The target is a MarR family winged helix-turn-helix transcriptional regulator from Actinomycetes, with this sequence: MVDLDMTASEINALGNLADGQSRTVSQVAALIGARPTTLTSVLDRLDKRELITRVTRAGDRRSVLIELTDTGRATADAIRRTLADLESRTLGDLPPEVVAGFYTVLDALIEDNR

The starting design is a 78-residue minibinder: SLRRRLQRLYRNLVKALLQYLANRHFRKAFRKRLREEGLDPILSEEEKARGQVEFAAQLDPFKNAFINGVLPKVDAAQ

Predicted structure:
Amino acid sequence: MVDLDMTASEINALGNLADGQSRTVSQVAALIGARPTTLTSVLDRLDKRELITRVTRAGDRRSVLIELTDTGRATADAIRRTLADLESRTLGDLPPEVVAGFYTVLDALIEDNR
Amino acid sequence: SLRRRLQRLYRNLVKALLQYLANRHFRKAFRKRLREEGLDPILSEEEKARGQVEFAAQLDPFKNAFINGVLPKVDAAQ
């Protein structure tokens, strides 16, 4: 069940974890495109919501793995279904020039960063 | 109120979708650059992950400015 007060960052992080794999914070950051230091508060809130846990890998106290709880997995699955539905239906509700402009901006940013 | 909270959730879902689409697009571009520069077989997975995060972070302020410009239009259309 998606909490009505979840932020976009929390929604994005949780939805991307739906495959159930255990990941380090660096791996989560790469998955969602955020710096690890920026991601810490998002993960803390998901932990407080009991949607993830942090576990220590045996033999390596510095390797903290992020895992979904059962509730976290159910919520992540609901998020993925909702976002897939929004992508297929709701992008049509935005003005077409806004959607096209979004990808044009992304492509321009990519070219400038070459 | 319940209505206001549902509207906020919808806005956050749209924002999350746009962030997801942008990150997917950036990830594809980063992977393409690694192949073009011959770095894909050389870099470890951890080095690739760090590079991808840095690549996306350099683009993040511009991406966020555009997304934030779209969201008021979604609110107004409610």

The site is mostly helical. Binder helix 1 runs from the target's N-terminal L4, A8 and I11, past L83, L86 and E87, to its C-terminal helix, which presents F102, L106, L109 and I110. Binder helix 2 meets that same hydrophobic stretch, along with the target segment from A29 to R35. All structures and binding effects described here are predicted by computation, and none has been measured in a laboratory. Each mutant is made from the incumbent, the best design so far, and compared with it. Substitutions always refer to the binder.

The first mutant, R8H with F26I, scores about level with the starting design. Position 8 has no steady target contact with either side chain. In helix 1, F26 rests against target L106 and I110, while the smaller isoleucine keeps only L106. Nearby contacts are both gained and lost, which may even out the effect. Neither substitution is kept.

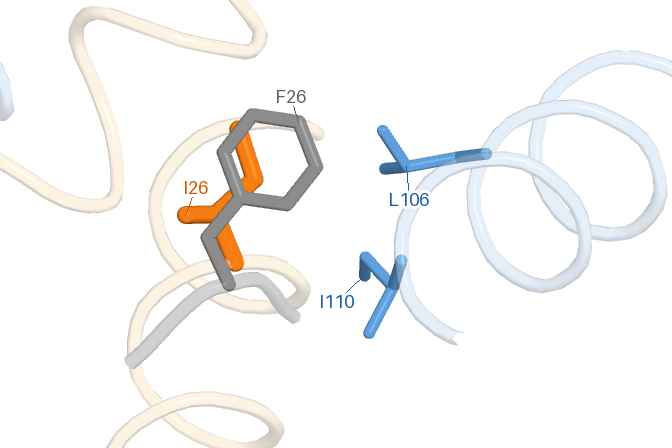
F26I beside target L106 and I110, with the old side chain gray, the new one orange and target residues blue. In every panel, a dashed line is a polar contact in that particular model; the text goes by what most predictions agree on, which may be fewer bonds.

L18H with R24H scores far below the incumbent and is dropped. These helix 1 positions originally supply a hydrophobic contact with target F102 and a salt bridge to target E87, respectively. The mutant cannot be placed reliably on the target. Histidine is more polar than leucine and mostly uncharged, so it plausibly suits neither job, though the two effects cannot be separated here.

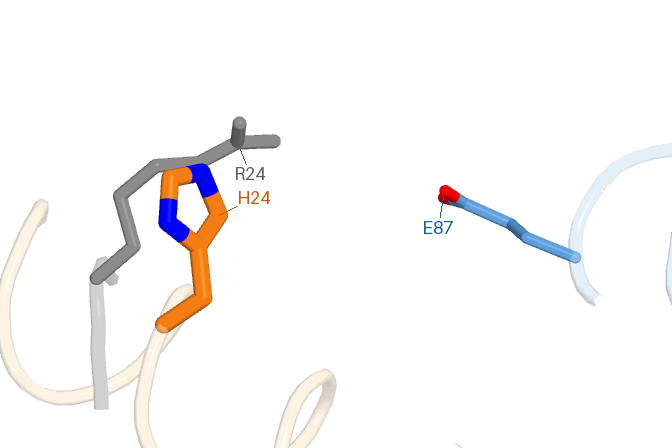
R24H shown with target E87.

Q52M and L59F, both in helix 2, together score above the incumbent. Methionine trades a hydrogen bond to the backbone of target A30 for packing against that residue. Phenylalanine keeps the leucine's contacts with target L109 and N113 and also reaches I110. Fuller coverage of nonpolar surface is a likely explanation, with neither substitution tested alone. Both are carried forward.

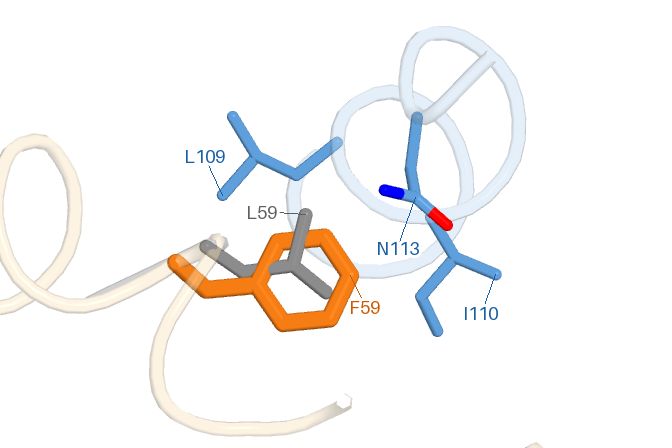
L59F among target L109, I110 and N113.

The mutant combining A16I, Y20F and F59A scores far below the new incumbent. Binder I16 and F20 both gain packing, including against target L83, but A59 only grazes target I110, and binder R5 and N12 lose interactions near the target's N-terminus. Removing the ring at 59 may be costly, and extra bulk at 16 may displace helix 1. All three are discarded.

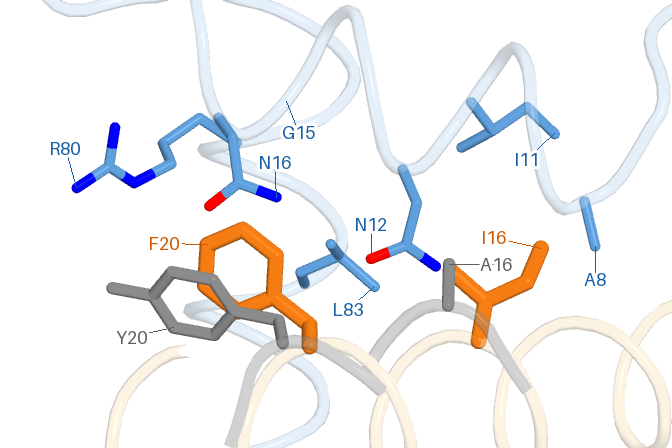
A16I and Y20F with target A8, I11, N12, G15, N16, R80 and L83.

L9M, R24H and A29K leave the score essentially unchanged and are not kept. Methionine adds target V2 to the existing L4 contact. H24 gives up the salt bridge to target E87, while K29 forms one with target D107. Either the E87 bridge is dispensable or the gains offset it, which casts suspicion on L18H in the earlier histidine pair.

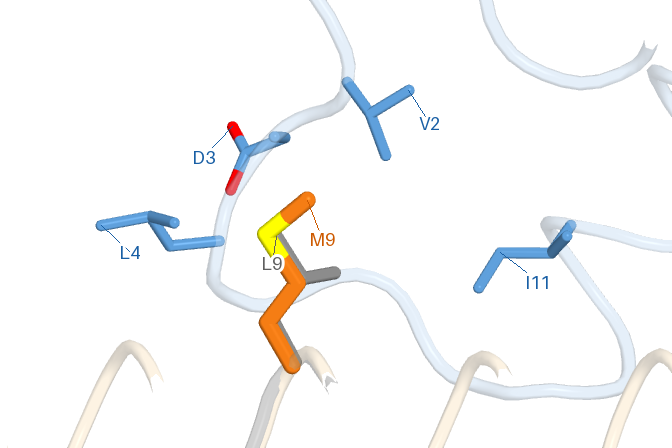
L9M near target V2, D3, L4 and I11.

Y20R with G51L also scores on a par with the incumbent. Tyrosine 20 only brushes target N12 and N16, and arginine extends that light contact to G15 and L83 without settling against them. Position 51, in helix 2, has no lasting contact before or after. The incumbent stays.

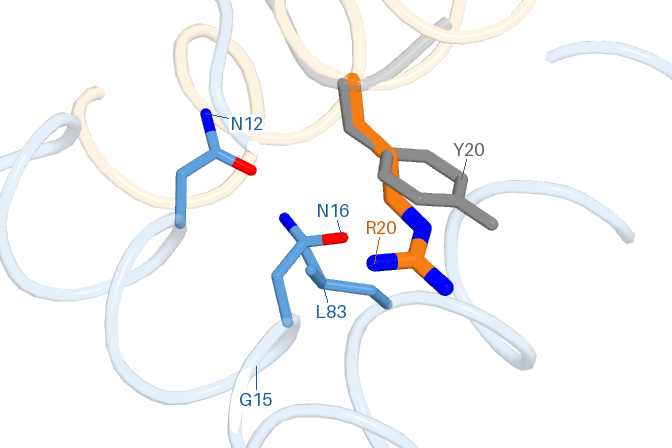
Y20R with target N12, G15, N16 and L83.

Y20R, now joined by K32E and P72A, scores far above the incumbent, and all three are adopted. The contacts do not explain the gain. Binder R20 again touches the target only lightly, this time including R80, and positions 32 and 72 make no steady contact in either form. Replacing proline could stabilize helix 2, and the charge reversal could alter electrostatics, but both ideas are conjecture.

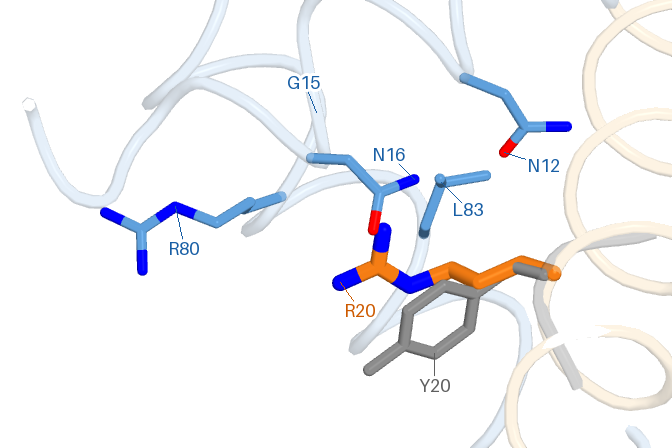
Y20R with target N12, G15, N16, R80 and L83.

With A22E and F66M, the score falls far below the incumbent's, and the mutant is set aside. Beforehand, binder A22 skims target F102 and L106, and F66 lies against F102. Afterwards, no dependable binding arrangement is predicted. A carboxylate beside this hydrophobic patch would be costly to bury, although losing the aromatic ring at 66 could contribute.

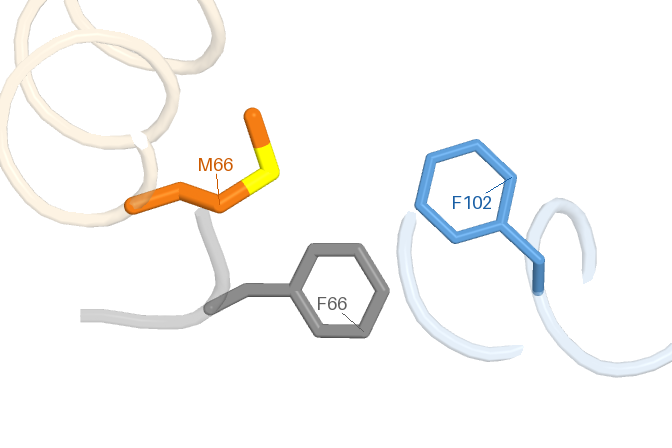
F66M beside target F102, with the mutant overlaid on the incumbent's pose.

L21I with A22F scores above the incumbent and replaces it. Both original helix 1 residues make only glancing contacts. Now I21 sits against target E87 and Y103, and F22 against target F102 and L106. Hydrogen bonds to target N12 and a contact with target L86 are lost, so the firmer packing appears to outweigh them. The credit belongs to the pair.

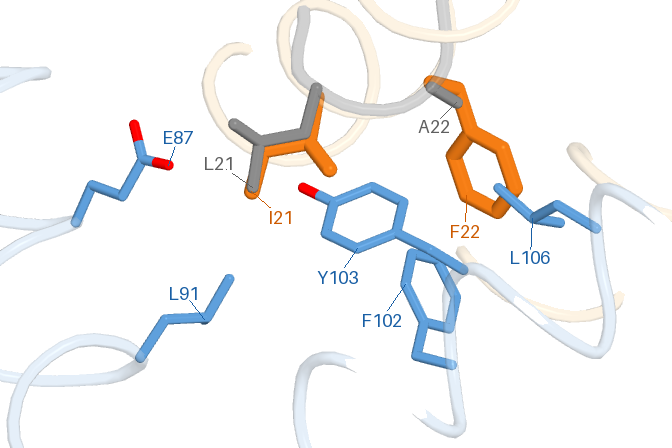
L21I and A22F with target E87, L91, F102, Y103 and L106.

R5L, L13I and R20L together score about the same as the incumbent and are not retained. Binder position 5 loses its salt bridge to target D5, position 13 keeps target T82 but releases I11 and L83, and position 20 remains peripheral. Hydrogen bonds to target N12 return and may compensate. Arginine at 20 seems not to be essential.

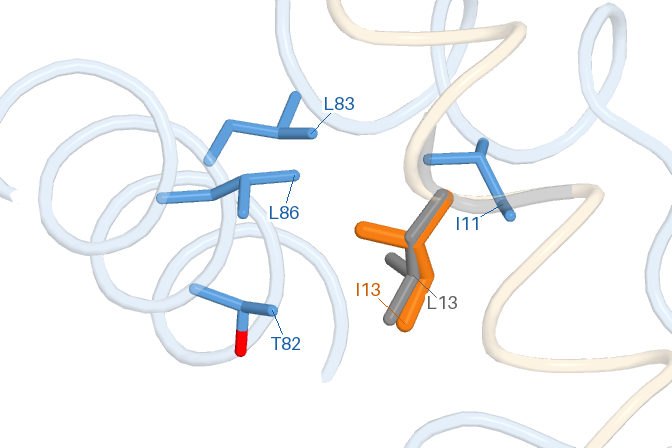
L13I among target I11, T82, L83 and L86.

A16P, N23K and E45G score far below the incumbent and are rejected. The mutant has no trustworthy placement on the target. In the incumbent, A16 nestles against target A8, I11 and N12, N23 hydrogen-bonds to the backbone of target I32, and E45 grazes target Q27. Proline and glycine may destabilize their helices, and lysine may fail to reproduce the asparagine's hydrogen bond.

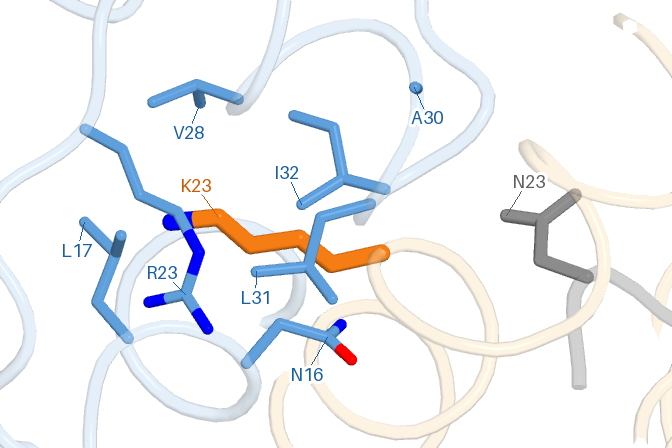
N23K near target V28, A30, L31 and I32, with the mutant overlaid on the incumbent's pose.

The score holds steady with L9Y, L13F and R33N, so the incumbent remains. Both aromatic residues keep the leucines' contacts and reach target V2, and F13 adds target I79. N33 loses the arginine's hydrogen bond to the backbone of target I110. The extra packing may be worth little, or that loss may cancel it.

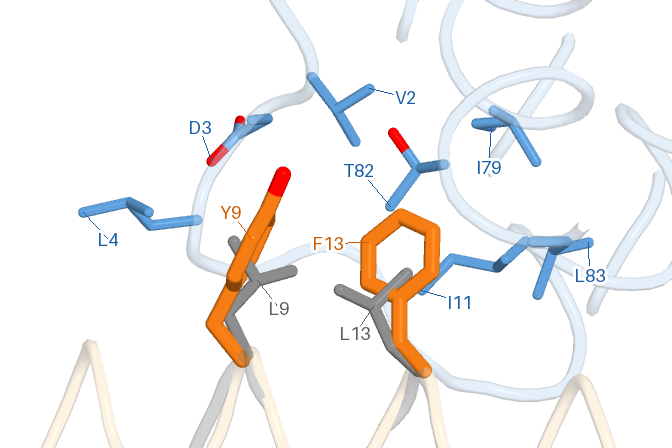
L13F and L9Y with target V2, D3, L4, I11, I79, T82 and L83.

V53M with F66E, a helix 2 pair, scores far below the incumbent and is discarded. Position 53 moves from target A29 and A30 to P36. Glutamate at 66 makes no steady contact, and target F102 loses its packing with binder F22 as well. A charge beside the hydrophobic patch is again a plausible cause, though the longer side chain at 53 may also shift the binder.

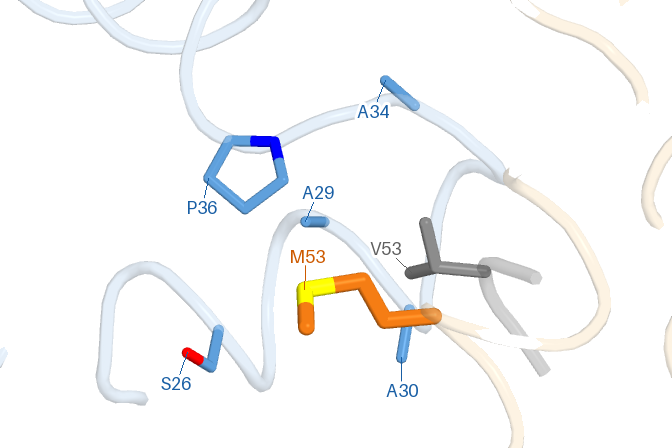
V53M with target S26, A29, A30, A34 and P36.

R50E with D60E makes no appreciable difference to the score and is not kept. Position 50 has no stable target contact with either charge. At 60, further along helix 2, glutamate preserves the aspartate's salt bridge to target R35, suggesting that either acid can reach this flexible partner.

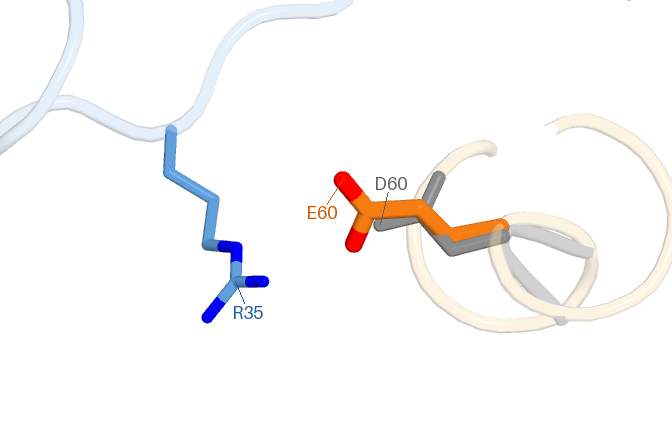
D60E beside target R35.

V14I and Q58N score level with the incumbent. In helix 1, isoleucine firms up a marginal contact with target L86. In helix 2, the shorter amide keeps the hydrogen bond to target N113 and also lies against it. These conservative substitutions add contacts without a clear predicted benefit, and neither is carried forward.

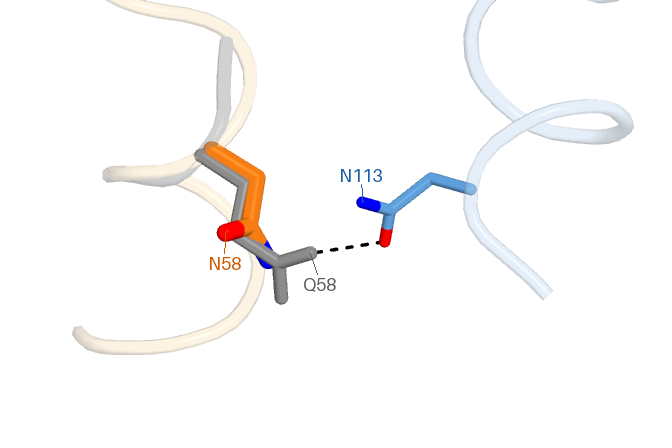
Q58N beside target N113.

The mutant carrying R50K, F62V and F66M roughly matches the incumbent's score and does not replace it. K50 brushes target S26. V62 retains only a faint touch on target L109, where phenylalanine engages L106 and L109, and M66 loosens the contact with target F102. Smaller nonpolar residues thus seem tolerable here, which points to A22E as the likelier problem in the earlier mutant containing F66M.

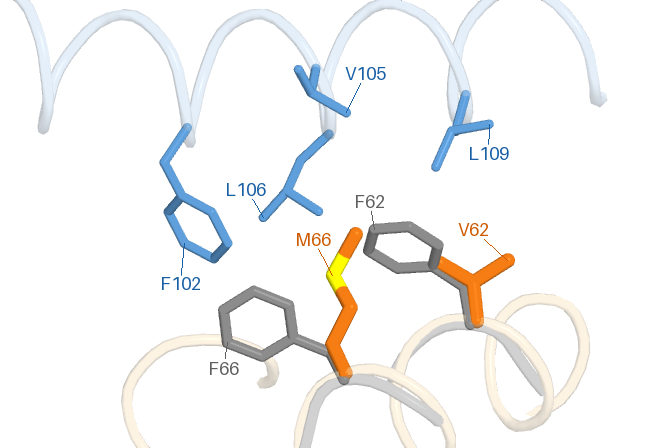
F62V and F66M with target F102, V105, L106 and L109.

Y10H, A16Y and F62L score far below the incumbent and are dropped. Position 10 still only grazes target L86, and L62 keeps target L109 but loses L106. Tyrosine at 16 leaves target A8 and reaches I79 and L83, while binder L13, I21 and F22 lose contact with target I11, E87 and F102, respectively. Since valine is tolerated at 62, crowding at 16 is the more likely cause.

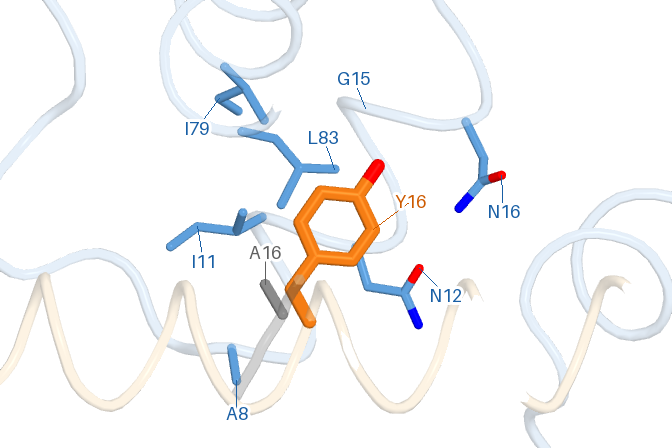
A16Y among target A8, I11, N12, G15, N16, I79 and L83.

The best design overall carries Y20R, L21I, A22F, K32E, Q52M, L59F and P72A. It scores far above the starting design, and its interface is predicted with confidence.

Its sequence is: SLRRRLQRLYRNLVKALLQRIFNRHFRKAFRERLREEGLDPILSEEEKARGMVEFAAQFDPFKNAFINGVLAKVDAAQ

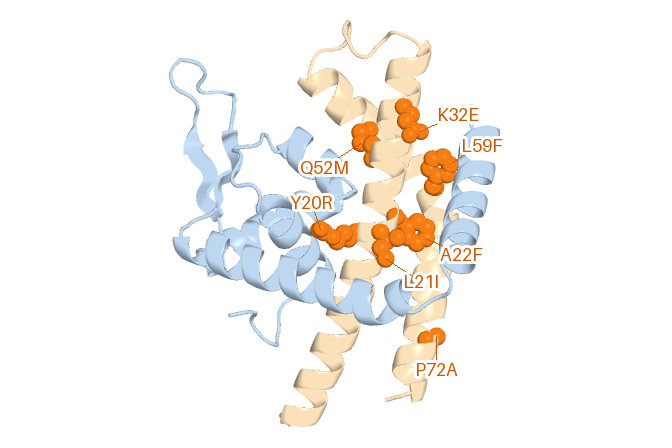
The final complex, with the target pale blue, the binder pale orange and side chains that differ from the start as orange spheres.

The predictions favor a binder that covers the target's C-terminal helix with nonpolar side chains. Binder F22 covers target F102 and L106, F59 covers target L109 and I110, and I21 meets target Y103, while M52 adds packing on target A30. These arrive in pairs, so their individual contributions are unknown. Binder positions 62 and 66 border the hydrophobic patch and accept smaller nonpolar residues. The combination of R20, E32 and A72 is also strongly favored, for reasons the contacts do not reveal.

Towards the target's N-terminus, the predictions favor alanine at binder position 16 and allow several hydrophobic residues at 9 and 13. Elsewhere, either amide at 58 serves target N113 and either acid at 60 serves target R35, while the salt bridges from binder R5 and R24 appear replaceable.

The main things to avoid are acids at binder positions 22 and 66, next to target F102, and bulky residues or proline at 16. Histidine at 18, lysine at 23, methionine at 53 and alanine at 59 also deserve caution. Each of these warnings is inferred from mutants that carry more than one substitution.